# Editing a nanobody against a tetratricopeptide repeat protein

The target is a tetratricopeptide repeat-containing protein from unclassified Candidatus Kentron.

Target sequence: MTIITVMSLAIITVTLSDQETANKKSLLMRLNELGSSALARGRLEIAEDYHQRALIIGKELDDEREIALSLINLGLVANFREELDKAEEYYQRAFAISERLEYKKGMARSLFGFGLLSLDRKDPASARNYWQR

Starting nanobody, numbered sequentially along its chain: QVQLVESGGGLVQPGGSLRLSCAASGSDIIILYAGWYRQAPGEQRESVASMAGRGGTDYADSVKGRFTISRDNAKNTVALQMNSLKPEDTAVYYCHAYILSPSDWDGYWGQGTQVTVSS

Backbone model:
Amino acid sequence: MTIITVMSLAIITVTLSDQETANKKSLLMRLNELGSSALARGRLEIAEDYHQRALIIGKELDDEREIALSLINLGLVANFREELDKAEEYYQRAFAISERLEYKKGMARSLFGFGLLSLDRKDPASARNYWQR
Amino acid sequence: QVQLVESGGGLVQPGGSLRLSCAASGSDIIILYAGWYRQAPGEQRESVASMAGRGGTDYADSVKGRFTISRDNAKNTVALQMNSLKPEDTAVYYCHAYILSPSDWDGYWGQGTQVTVSS
């Protein structure tokens, strides 16, 4: 096999890997959309399943921003299921990732989630503080 | 396309009541958080009442016991029942909500509705 042939196979392999990554990313986004739609319709177990599957793909891709967003979505589902300690754990995990990455969207959404929890726990002062951040 | 539309404002005498309504348009949406804010001429916009998606509420001290925030998830509406109105309640009232849709979630403001309390 010539040097040119080896370089060509390497280029093809990288291109196919990029396409597989793009396909998984698209599926991740679709799963999160389906999960959000399920939550809006009150189908809490279905919503959790979709977001958990998105989280798995995020971990497979080592895409920490998508992992954080999927955790936030799971936090919202747990919040609506009245599993407030579980929701807090999800938001804390997402915030830790987002803070390390300086990912402003993830930080803002995690803080919003903490605000929702504070209201449901009848601590409105803490909720106002989270929303202002 | 999500939009918030307020209604129910108007002129009322002191001691009277008004009910403000805020309707969110869109399919497959849910209100995660909603609140009412007010702004009098020359003043800063201030929070009046807020409600989380599960029903947790918060009220400004100046309206506690007189105003009640509520919502109807079937109609995607949030309402503010205002009782025992005073002249100092005169302001433009704005609805603010964070709304989940299938593609994302974001915050929205209504255009405002005038409430005037005068003797």

All interfaces here are computer models, and their binding effects are predicted rather than measured.

## I to V at position 29, D to E at position 104

The binder's I29 grazes target A40, and its D104 forms a salt bridge with target R109. Do two conservative edits matter?

Predicted affinity is about the same, so the starting design remains the baseline. V29 still grazes A40, while the longer E104 loses the bridge, which may therefore be dispensable.

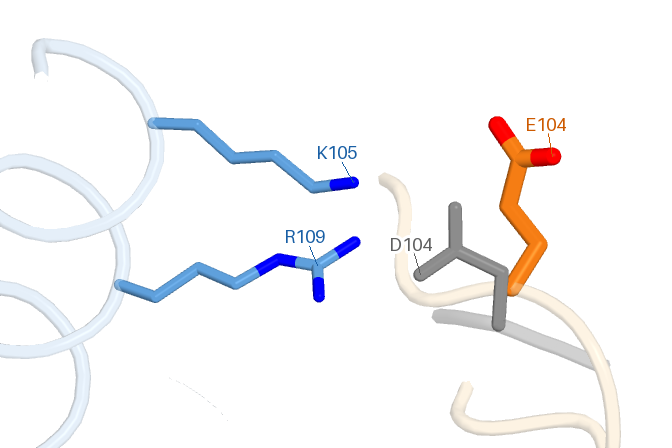
D to E at position 104, with the old side chain gray, the new one orange, and target K105 and R109 blue. These views use one predicted model apiece and draw its polar contacts as dashes; the description keeps to bonds found in a majority of the models.

## Y to N at position 33, G to L at position 55

The binder's Y33 rests against target F112 and W131, while G55 skims target D120. What if one shrinks and the other grows?

The calculation has no clear preference, and neither edit is kept. N33 retains only F112, and L55 brushes target D120 and K122. Binder A52 shifts from target L119 to W131, perhaps compensating for the missing ring.

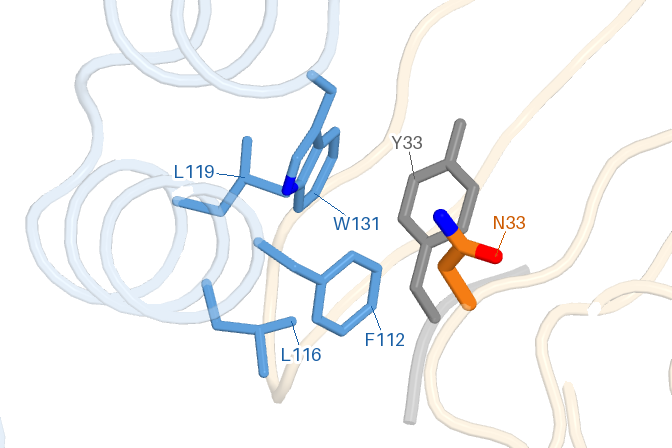
Y to N at position 33, with target F112, L116, L119 and W131.

## L to T at position 100

In CDR3, L100 lies against target S36 and L39. How does a smaller, more polar residue fare?

This mutant is predicted to bind worse and is dropped. T100 hardly reaches S36 and loses L39, suggesting that this helical patch needs leucine's nonpolar reach.

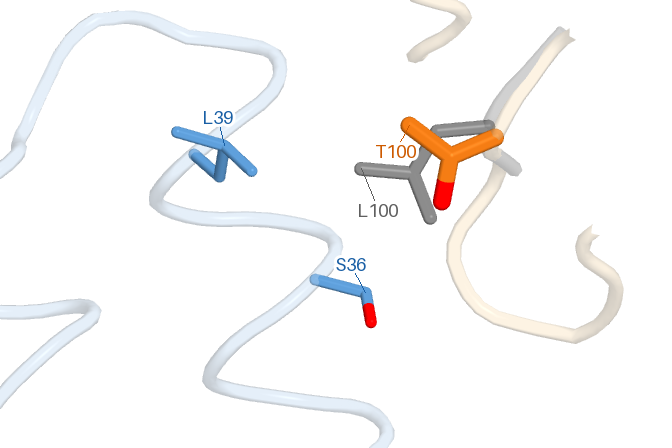
L to T at position 100, with target S36 and L39.

## G to N at position 53

G53 in CDR2 only skims target F80. What does adding a side chain do?

Predicted affinity hardly moves, and glycine stays. N53 settles against F80, but the added contact brings no evident benefit.

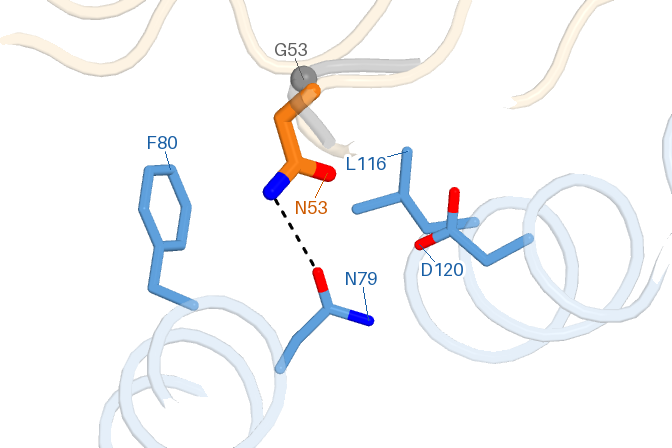
G to N at position 53, with target N79, F80, L116 and D120.

## D to W at position 28, L to S at position 100

The binder's D28 hydrogen-bonds to target S37 and pairs with target R41, while L100 meets target S36 and L39. What follows from replacing both?

The pair is disfavored by the calculation and discarded. W28 leans on R41 without either polar bond, and S100 just grazes S36. The earlier threonine result makes losing leucine a plausible cause, though tryptophan's share is unknown.

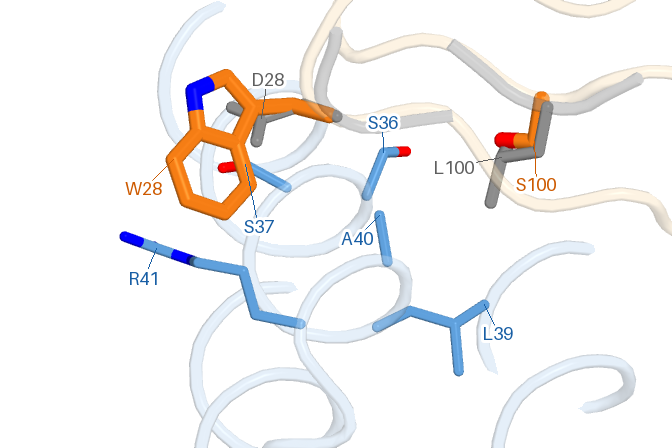
D to W at position 28 and L to S at position 100, with target S36, S37, L39 and R41.

## G to L at position 56

The binder's G56 lightly contacts target L119 and D120. Does nonpolar bulk make a difference?

The mutant is predicted to bind about as well, leaving the baseline unchanged. L56 nestles against L119, but binder D28 loses its bonds to target S37 and R41, and binder I30 loses target F80. These changes may cancel.

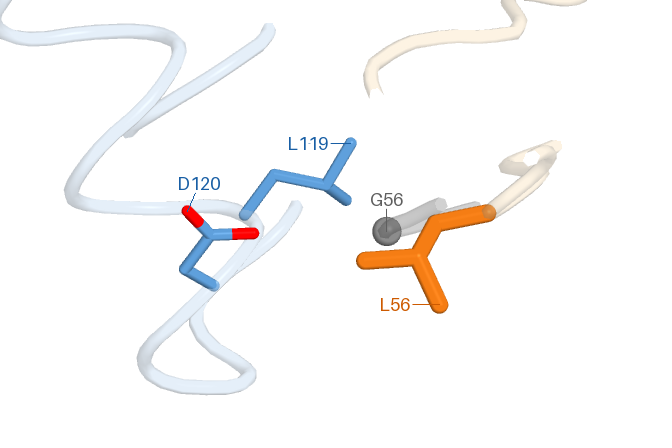
G to L at position 56, with target L119 and D120.

## G to S at position 55, S to K at position 103

The binder's G55 and S103 make faint contact with target D120 and E33, respectively. How do serine and lysine compare?

Predicted affinity is higher, and both edits enter the baseline. S55 has no lasting contact, whereas K103 lies against E33. Their opposite charges may help, although no salt bridge appears and neither edit is tested alone. Elsewhere, binder I30 gains target L39, binder A52 trades target L119 for W131, and binder R54 loses target F80 and its bridge to target E82.

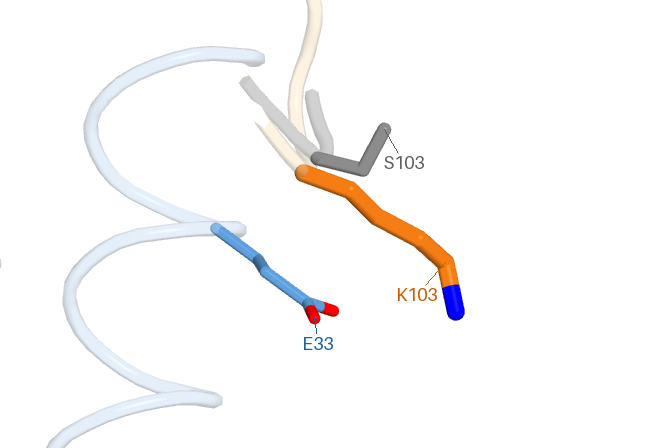
S to K at position 103, with target E33.

## S to N at position 101

S101 in CDR3 brushes target S36. What happens with a larger polar residue?

The mutant is predicted to bind worse, so serine stays. N101 brushes S36 too, and binder R54 regains its bridge to target E82. The contacts do not explain this result.

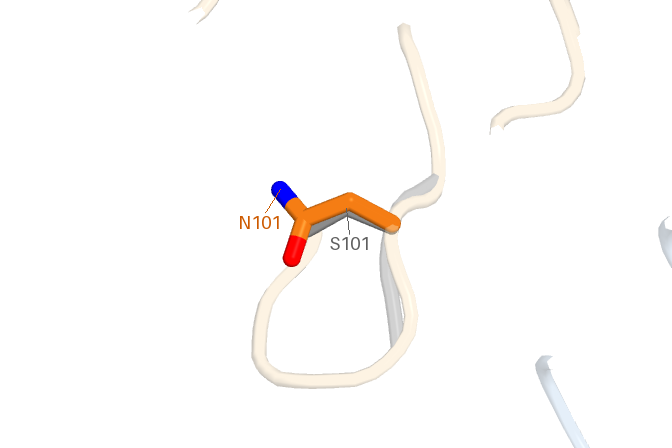
S to N at position 101, with no target residue near enough to draw.

## R to A at position 54, Y to A at position 98

The binder's R54 hydrogen-bonds to the target's N79 backbone, contacts its E82 and forms a salt bridge with its D120. Binder Y98 rests on target F112. What do two alanines do?

Predicted affinity is lower, and both edits are dropped. The alanines still contact E82 and F112, but arginine's polar bonds vanish and binder I30 loses target L39. Lost charge pairing or lost aromatic surface could be responsible.

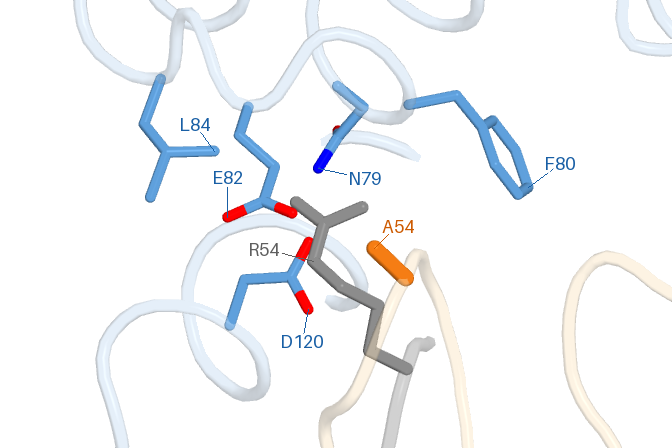
R to A at position 54, with target N79, F80, E82 and D120.

## G to V at position 56

The binder's G56 now just skims target L119. How is a branched side chain received?

The calculation is essentially indifferent, so glycine remains. V56 finds no stable partner, but its neighbour T57 engages target L119, R128 and W131. Binder R54 lets go of target E82 and D120, possibly offsetting that gain.

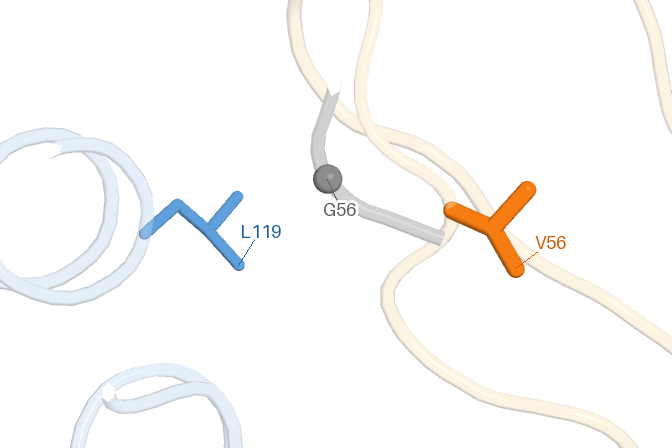
G to V at position 56, with target L119.

## P to F at position 102

P102 in CDR3 sits lightly against target E33, S36 and S37. What does an aromatic ring change?

Predicted affinity is far lower, and proline stays. F102 presses against target S37 and R41, both of which binder D28 loses. Since D28's bonds also disappear in the L56 mutant with little net effect, losing proline's constraint on the loop may contribute as well.

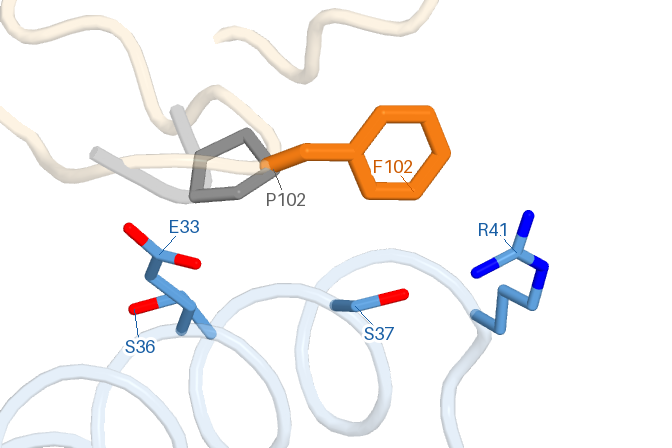
P to F at position 102, with target E33, S36, S37 and R41.

## K to Y at position 103, W to V at position 105

The binder's K103 contacts target E33. Its W105 covers target I72, L76, R109 and F112, with a backbone hydrogen bond to R109. How does this pair of edits fare?

The mutant is predicted to bind far worse and is discarded. Y103 keeps E33, but V105 retains only R109, and binder D104 loses its salt bridge. Valine is probably too short for the nonpolar patch, though removing lysine's charge may also matter.

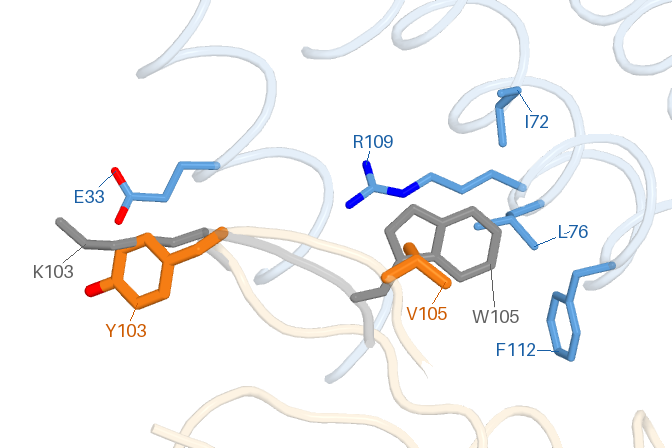
K to Y at position 103 and W to V at position 105, with target E33, I72, L76, R109 and F112.

## W to M at position 105

With the binder's W105 again spanning target I72, L76, R109 and F112, what does methionine do in its place?

This edit is favored by the calculation and joins the baseline. M105 gives up I72 but keeps the rest, including the backbone hydrogen bond, while binder R54 regains its bridge to target E82. A long, flexible nonpolar chain may fit this patch more comfortably than a rigid ring system.

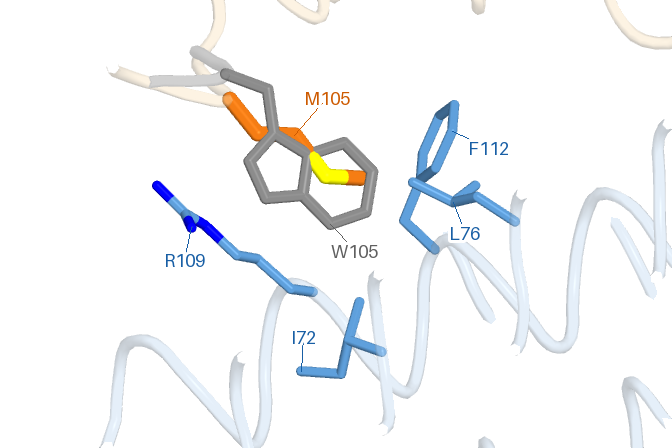
W to M at position 105, with target I72, L76, R109 and F112.

## R to L at position 54, K to S at position 103

The binder's R54 pairs with target E82, and its K103 lies against target E33. What comes of removing both positive charges?

Predicted affinity is lower, so the baseline stands. L54 contacts E82 without a salt bridge and gains a backbone hydrogen bond to target D120, while S103 scarcely reaches E33. Poorer charge matching is a likely reason, but the two effects cannot be separated.

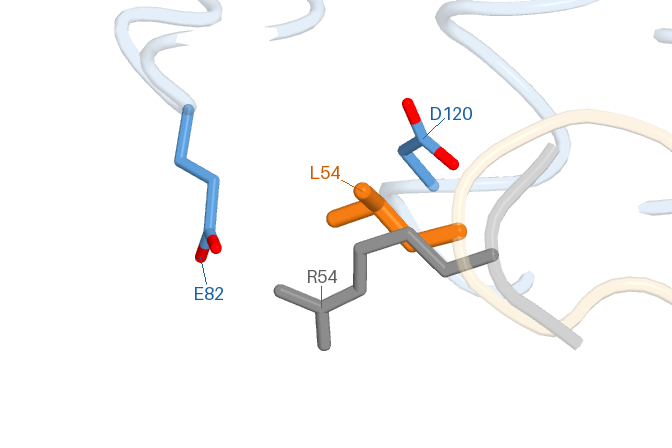
R to L at position 54, with target E82 and D120.

## I to R at position 30

I30 in CDR1 sits among target L39, A40 and F80. How does a long, charged residue compare?

The mutant is disfavored by the calculation and set aside. R30 keeps A40 and F80 but loses L39, and binder M105 loses target L76 and its hydrogen bond to target R109. Charge probably suits this nonpolar patch poorly.

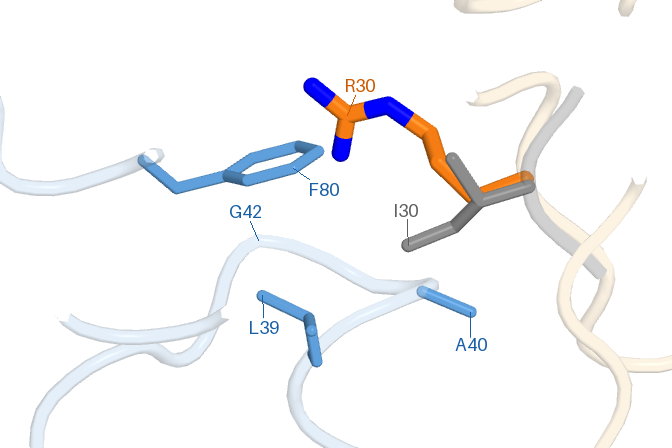
I to R at position 30, with target L39, A40 and F80.

## The final design and what the target wants

The best design carries G to S at position 55, S to K at position 103 and W to M at position 105. It is predicted to bind far better than the start, with moderate confidence in the modelled interface.

Final sequence: QVQLVESGGGLVQPGGSLRLSCAASGSDIIILYAGWYRQAPGEQRESVASMAGRSGTDYADSVKGRFTISRDNAKNTVALQMNSLKPEDTAVYYCHAYILSPKDMDGYWGQGTQVTVSS

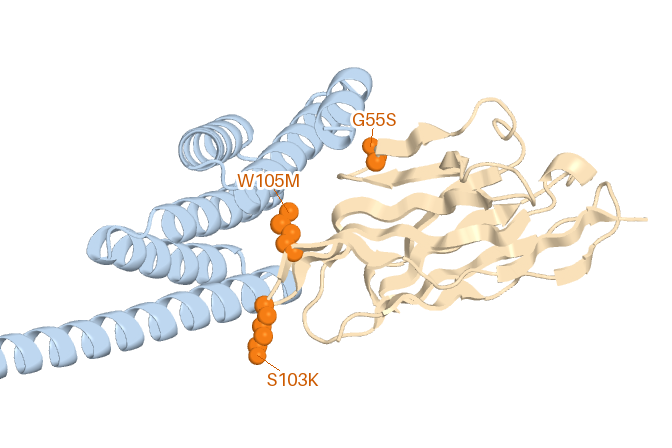
The final complex, with the target pale blue, the binder pale orange and the changed side chains as orange spheres.

The predictions favor a nonpolar core: binder I30 against target L39, A40 and F80, leucine at position 100 beside target S36, and flexible methionine at position 105 across target L76, R109 and F112. Binder L32, Y33 and Y98 also gather around F112.

Around this core, they appear to favor complementary charges, with binder R54 and K103 facing target E82 and E33, although that evidence comes from paired edits. Binder D28, D58 and D104 form salt bridges with target R41, R128 and R109, respectively, but none is shown to be essential.

The predictions argue against arginine at position 30, small polar residues at 100, asparagine for S101 and especially phenylalanine for P102 or the combination of Y103 and V105. The bulkier residues tried at binder positions 53 and 56 bring no clear predicted gain.